Side-chain changes in a nanobody designed against TraR

The target was the conjugal transfer protein TraR from Gammaproteobacteria.

Target sequence: MNEQLKQQLHLQLQQMLESLLAQIAAQTSDVQVVELDQSRLGRLSRIDALQGQQMELETARRKQHQLQVIEGALLRINSDEYGSCFVCGEDIDLNRLMFDPTVTRCINCS

Starting nanobody, numbered sequentially rather than by an antibody scheme: QVQLVESGGGSVQAGGSLRLSCAASGVTGNLRVVGWFRQAPGKQREFVAAILLRVGQEYYADSVKGRFTITRDNAKNTMYLQMDSLKPEDTAVYYCNAIVQLGGGDYPFYWGQGTQVTVSS

This is the structural model for those sequences.
């Protein structure tokens, strides 16, 4: 992989990181446990509140996973380990990397 | 029990400098990201700067690049934001942030209480 292309993918990864961190900042909250006031809401309203809490937790877990894969890609691109399939060792197609620079597997191993 | 405490905020005229500090305590996992975010009145909190500790690189928002510098003192568990060439649009509450890796793939985010920075023209 030539240095100009590697720099382009590195910039794309940095932009993905900054966007993710901006999204995390906009949430303004950590993952929290919600206590429900059962005396006022009734059983069906309590179920709706619990479902809302689960969706927020799933969104946070997805952002945490995104951070993990971006971190991994940045580590690989900085150490000359970038662009090889983790399973078969062959080069990952450039169009896959241009679309998602965090992928670790070629199309055949996906 | 991760606690982050910011300090160093204050008022300064445009063109001036401030240095923010963030002391971390109670870190029980593998510290992965340390950073600074800010929130102006009526706006969403926005990214300012971060260090990805495993990568060993610093990242900056475009609006502060070249003016702000993030550093870390490992011996003191403290990170810093040196802010030079301050502008009125830098006025905000600044929050430090830490992202810790726990076992099982959890990456909890921790925030400090914030420190006010005011830049007057």
């Amino acid at each position: 992989m030539n240095e100009q292309l590697k720099q382009q993918l590195h910039l794309q990864l940095q932009q993905m990181l900054e966007s993710l961190l901006a999204q995390i900042a906009a949430q303004t909250s950590d993952v929290q446990v919600v206590e429900l006031d059962q005396s006022r809401l009734g059983r069906l309203s309590r179920i709706d509140a619990l479902q809302g809490q689960q969706m927020e937790l799933e969104t946070a877990r997805r952002k945490q996973h995104q951070l993990q894969v971006i971190e991994g890609a940045l580590l690989r691109i900085n150490s000359d380990e970038y662009g090889s399939c983790f399973v078969c060792g062959e080069d990952i197609d450039l169009n896959r990397l241009m679309f998602d620079p965090t992928v670790t597997r070629c199309i055949n191993c996906s | 029990q991760v606690q982050l405490v910011e300090s160093g905020g204050g008022s300064v005229q445009a063109g001036g400098s401030l240095r923010l500090s963030c002391a971390a305590s109670g870190v029980t996992g593998n510290l992965r990201v340390v950073g600074w975010f800010r929130q102006a009145p009526g706006k969403q909190r926005e990214f300012v700067a971060a260090i990805l500790l495993r990568v060993g690189q610093e990242y900056y928002a475009d609006s502060v690049k070249g003016r702000f510098t993030i550093t870390r003192d490992n011996a003191k568990n403290t990170m810093y934001l040196q802010m030079d060439s301050l502008k009125p649009e830098d006025t905000a509450v600044y929050y430090c942030n830490a992202i810790v890796q726990l076992g099982g793939g959890d990456y909890p985010f921790y925030w400090g209480q914030g420190t006010q920075v005011t830049v007057s023209s």

All structures and effects on binding described here were predicted by computation, and none was measured in a laboratory.

The Y59R variant underperformed the starting design in silico. Tyr59, in the binder's CDR2, had rested against target Gln14 and Leu17. With arginine there, the nanobody adopted a different pose, in which the new side chain only grazed target Ala22. This suggested that the aromatic ring helped set the original orientation. The starting design remained the template.

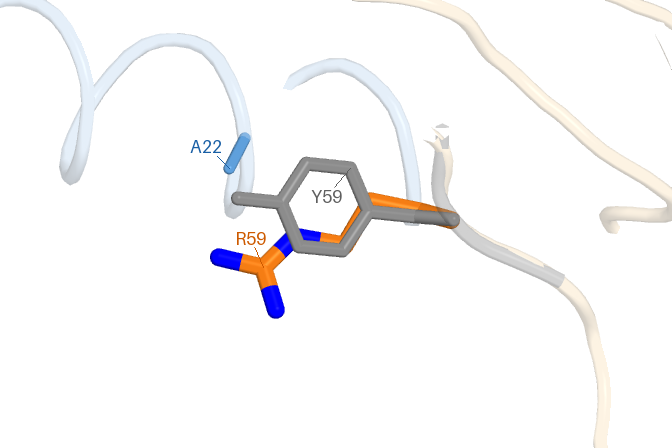
Y59R near target Ala22, with the old binder laid onto the new pose and the old side chain in gray, the new in orange and the target in blue. The close-ups each come from a single predicted structure, whose polar contacts are dashed; the description keeps to bonds found in a majority of the models.

Combining that change with one in CDR3, as Y59R/I99L, had a strongly negative predicted effect. In the template, binder Ile99 lay against target Leu67, so the pair altered contacts with two helical stretches of the target. No reliable pose emerged, leaving the new contacts unknown, and neither change was kept.

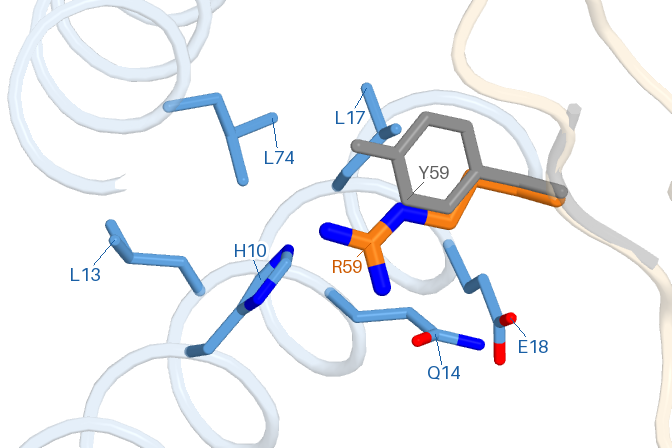
Y59R, with the variant laid onto the earlier pose, among target His10, Leu13, Gln14, Leu17, Glu18 and Leu74.

D106Y, in CDR3, left the prediction essentially unchanged and was not adopted. The aspartate had only brushed target Gln64, and the tyrosine found no consistent partner. A hydrogen bond from binder Tyr107 to target Glu71 disappeared without evident cost.

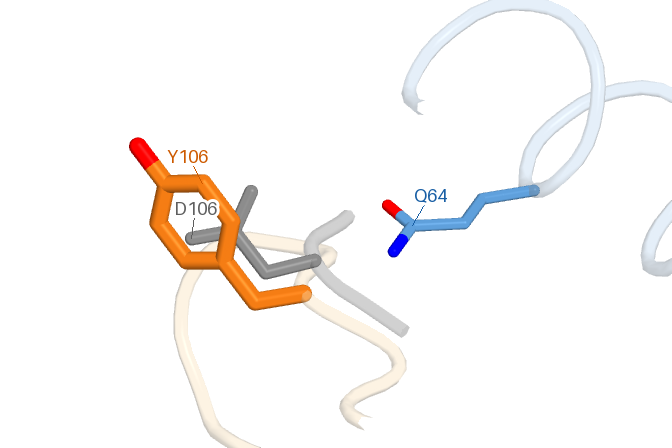
D106Y beside target Gln64.

The calculation disfavored F109Y, also in CDR3. Binder Phe109 had packed against target Ile24 and Gln64, whereas the variant could not be placed with confidence. The added hydroxyl may have made the side chain too long for the site, but there were no contacts to confirm this. The template stayed as it was.

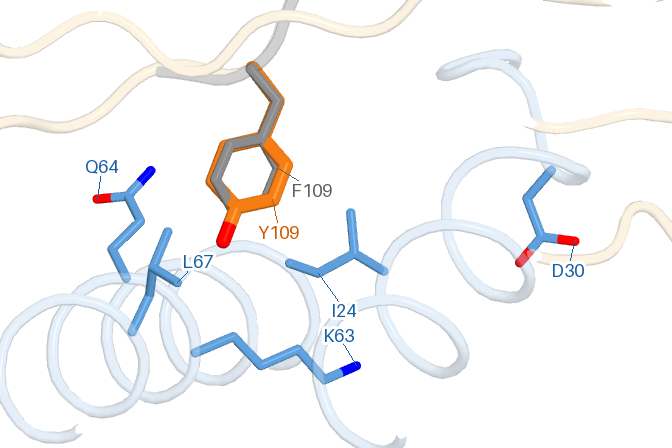
F109Y with target Ile24, Asp30, Lys63, Gln64 and Leu67.

V33L/Y107L, spanning CDR1 and CDR3, outperformed the template in silico and replaced it. Binder Leu107 retained the tyrosine's backbone hydrogen bond to target Gln64 and its packing against Gln64 and Gln68, but gave up the contact with Leu67 and the hydrogen bond to Glu71. Binder Leu33 lightly touched target Leu21 and Leu67, where valine had reached only the latter. Elsewhere, binder Leu52 met target Glu71, and binder Arg45 stopped packing against target Ala25. The aliphatic side chains may have let the surfaces settle together better, though neither change could be credited alone.

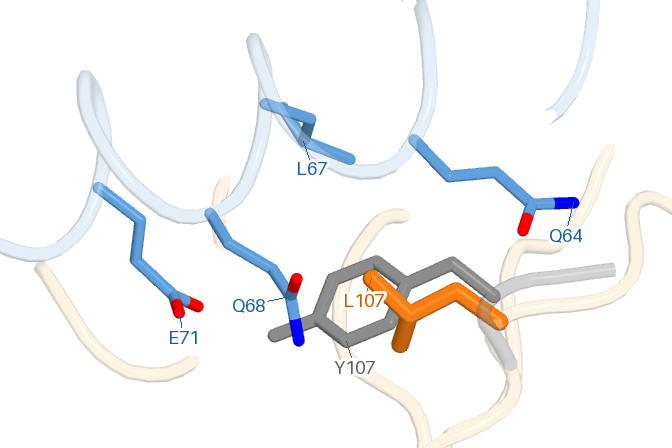
Y107L with target Gln64, Leu67, Gln68 and Glu71.

The predicted effect of I99F, in CDR3, was positive. Isoleucine had contacted only target Leu67, while phenylalanine reached Ile24, Gln64 and Leu67, apparently bridging hydrophobic residues from both helical stretches. Binder Leu33, Phe37 and Ala50 also gained packing against target Leu67, Ile24 and Leu21, respectively, although binder Phe109 lost its hold on Ile24. This variant became the template.

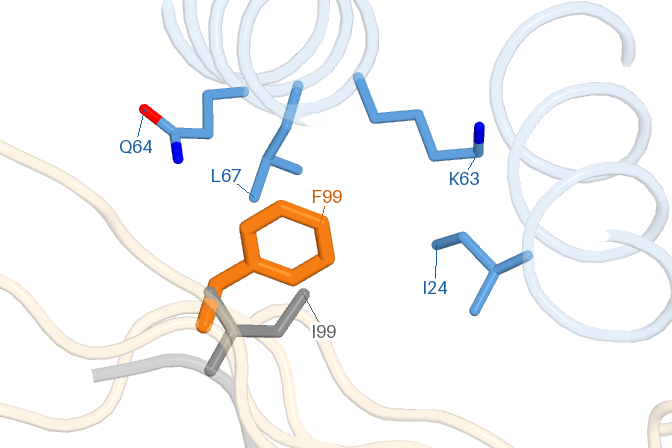
I99F with target Ile24, Lys63, Gln64 and Leu67.

On that background, F109Q was favored by the calculation and carried forward. Binder Phe109 had been left resting only on target Ala60, and glutamine instead formed a hydrogen bond to Gln27 in a target loop. With binder Phe99 now covering target Ile24, a slimmer, polar side chain plausibly suited this position better than another ring.

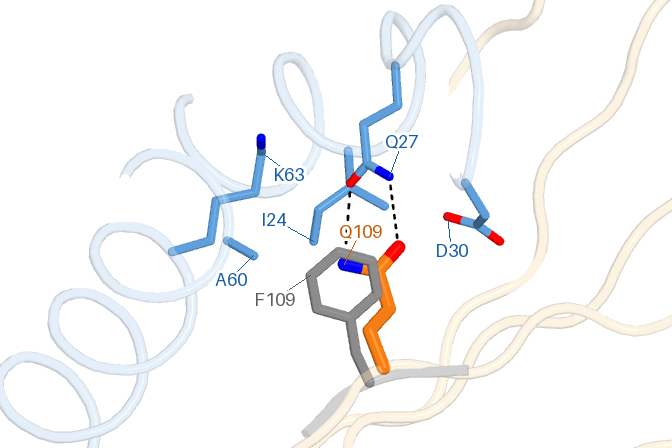
F109Q with target Ile24, Gln27, Asp30, Ala60 and Lys63.

G105D, in CDR3, made no appreciable difference in silico. Glycine and aspartate alike only skimmed target Gln68, so the added charge appeared to have little to engage. A hydrogen bond formed between binder Gln57 and target His10, but the template was retained.

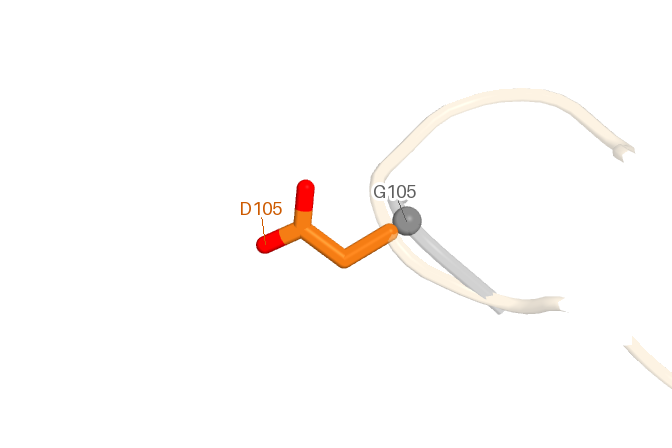
G105D, with no target residue close enough to be drawn.

R32T, in CDR1, was expected neither to help nor to hurt. The arginine's salt bridge to target Glu71 gave way to faint contacts with Leu67 and Glu71. Either the bridge was dispensable or its loss was offset, since binder Tyr59 gained packing against target Leu21 and the backbone of binder Gly105 hydrogen-bonded to target Gln68. Arginine stayed in the template.

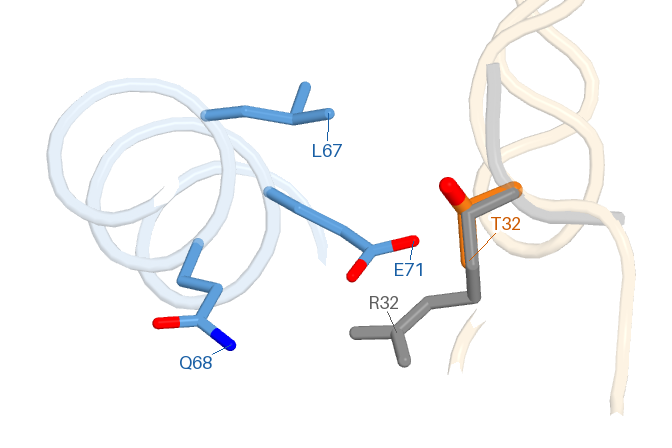
R32T with target Leu67, Gln68 and Glu71.

The Q109D variant performed about as well as the template in the calculation and was not adopted. Aspartate lost the hydrogen bond to target Gln27 and made only marginal contact with Lys63. The earlier gain at this CDR3 position may therefore have owed more to exchanging a ring for a smaller polar group than to that particular bond.

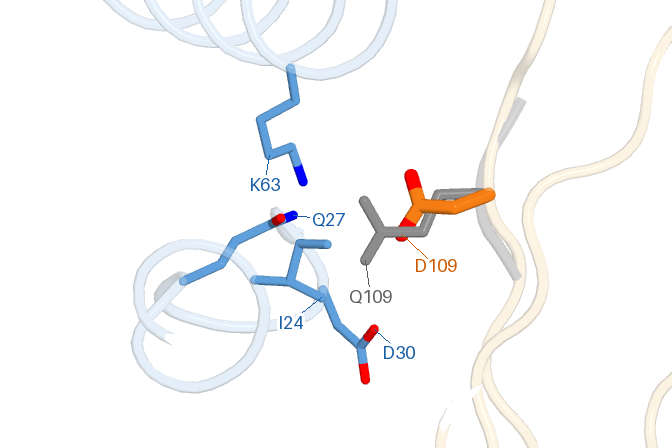
Q109D with target Ile24, Gln27, Asp30 and Lys63.

Shortening a CDR2 side chain with L52V had a neutral predicted effect. Its packing moved from target Glu71 to Leu17, and binder Gln57 gained a hydrogen bond to target His10. One contact seemed to substitute for the other, and leucine was retained.

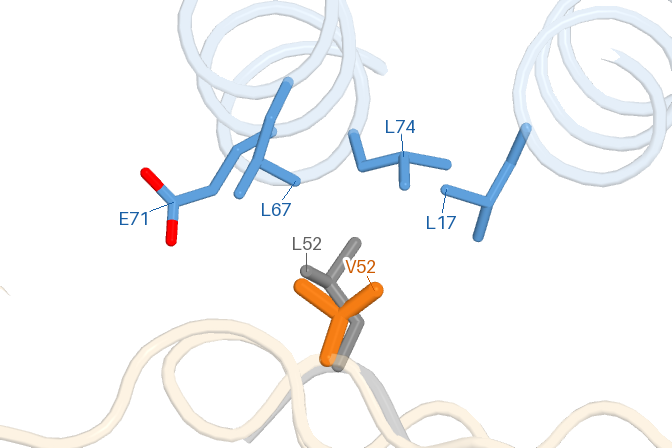
L52V with target Leu17, Leu67, Glu71 and Leu74.

The calculation showed no clear preference between R32K and the template. Lysine preserved the CDR1 salt bridge to target Glu71 and added packing against Leu67 and Glu71. Binder Arg54, however, lost both its own salt bridge and its packing with that glutamate, which may have cancelled any benefit. The change was not kept.

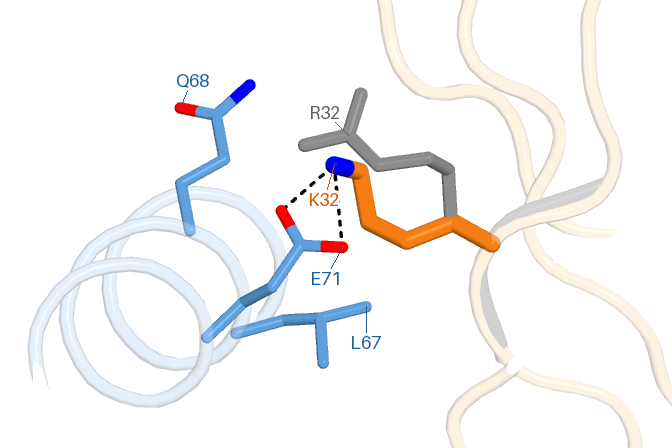
R32K with target Leu67, Gln68 and Glu71.

L107V, in CDR3, came out roughly level in silico and left the template unchanged. Valine lost the contact that leucine made with target Leu67 in this template, but still lay against Gln64 and Gln68. The backbone hydrogen bond to Gln64 persisted, as it had with tyrosine and leucine, and binder Gly105 added one to target Gln68. Such main-chain bonding could explain why a smaller side chain was tolerated.

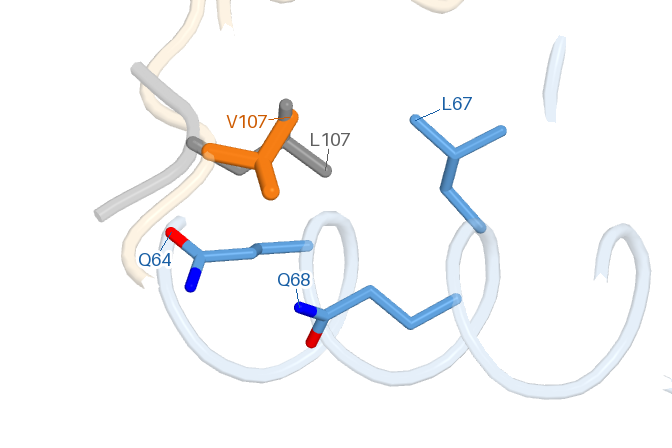
L107V with target Gln64, Leu67 and Gln68.

L52M was neither favored nor disfavored by the calculation. The flexible methionine reached from CDR2 to target Leu17 and Leu74 as well as Glu71, leucine's sole packing partner, and binder Gln57 again bonded to target His10. These extra contacts brought no evident gain, so leucine stayed.

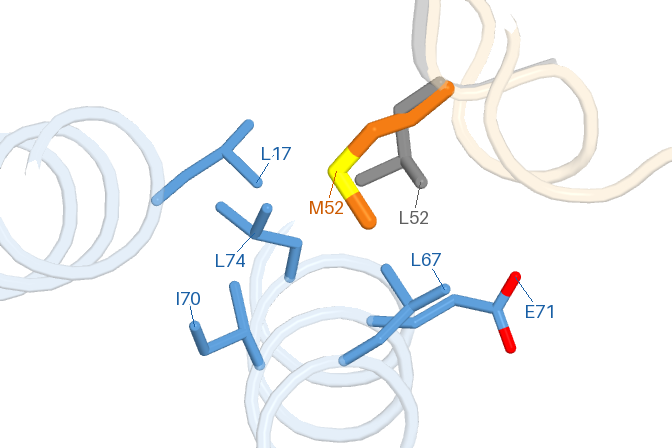
L52M with target Leu17, Leu67, Ile70, Glu71 and Leu74.

F99E was expected to hurt binding severely. The CDR3 ring had covered target Ile24 and Leu67, whereas glutamate packed against target Arg76 and formed a salt bridge with it in a different pose. The cost of burying a carboxylate on a hydrophobic patch probably drove the rearrangement, and the variant was discarded.

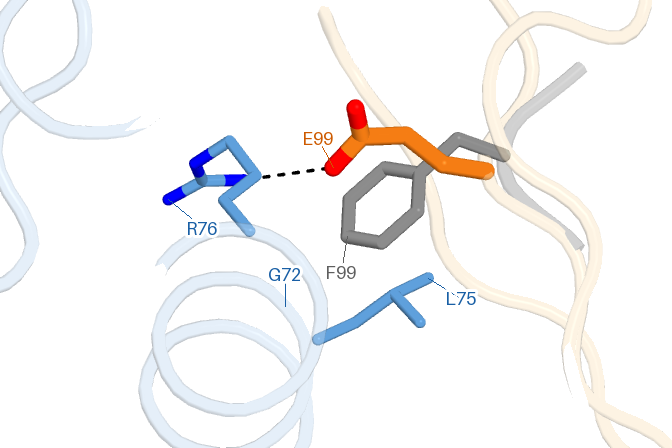
F99E, with the old binder laid onto the new pose, near target Gly72, Leu75 and Arg76.

F99L underperformed the template by a wide margin in silico and was also dropped. Leucine still met target Leu67 but did not reach Ile24. Binder Arg45 lost its hydrogen bonds to the backbone of target Ala25 and Gln27, and binder Ala50 lost its packing against target Leu21. Hydrophobicity alone thus seemed insufficient at this position, where the ring's size and shape appeared to support contacts well beyond its own.

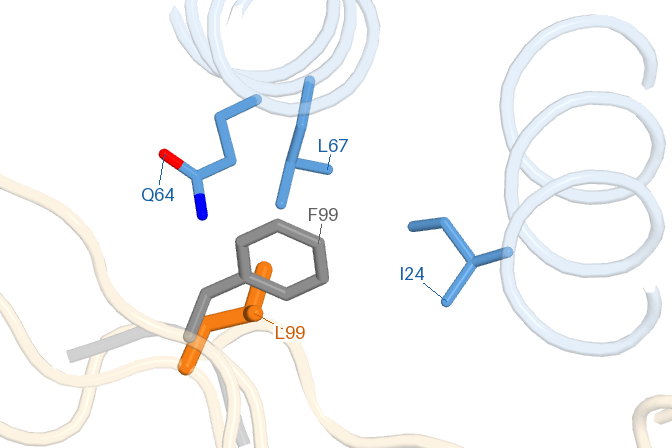
F99L with target Ile24, Gln64 and Leu67.

The best design overall was V33L/I99F/Y107L/F109Q, which far outperformed the starting nanobody in silico and had a confidently predicted interface.

Final sequence: QVQLVESGGGSVQAGGSLRLSCAASGVTGNLRLVGWFRQAPGKQREFVAAILLRVGQEYYADSVKGRFTITRDNAKNTMYLQMDSLKPEDTAVYYCNAFVQLGGGDLPQYWGQGTQVTVSS

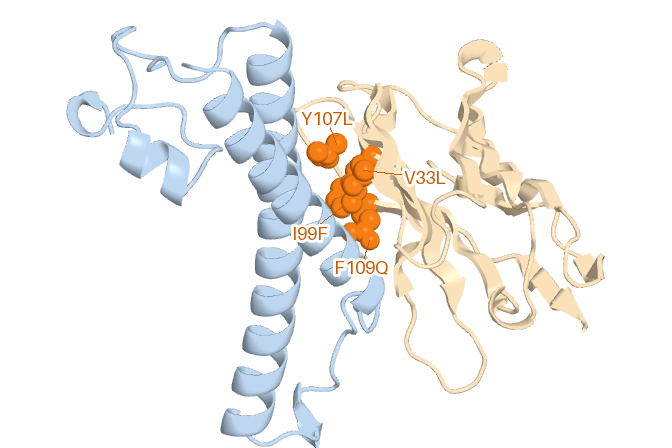
The whole final complex, with the target in pale blue, the binder in pale orange and the side chains that differ from the start as orange spheres.

Taken together, the predictions favored a binder that covered the hydrophobic helical surface formed by TraR Leu17, Leu21, Ile24 and Leu67. The clearest preferences in the binder were phenylalanine at 99, spanning target Ile24 and Leu67, and tyrosine over arginine at 59, against target Gln14 and Leu17. Leucines at binder positions 33 and 107 were favored as a pair, with valine tolerated at 107, and a smaller polar residue was preferred at 109 once Phe99 was present. The binder's framework residues Phe37, Phe47 and Trp111 supplied further packing and Arg45 bonded to the target backbone, although none of these was varied.

Binder Arg32 and Arg54 paired with target Glu71, but position 32 also accepted lysine or threonine. Position 52 took any of the hydrophobic residues tried, and the changes at 105 and 106 mattered little. The calculations argued against a charged or smaller aliphatic residue at 99, arginine at 59 and, at least in the starting design, tyrosine at 109.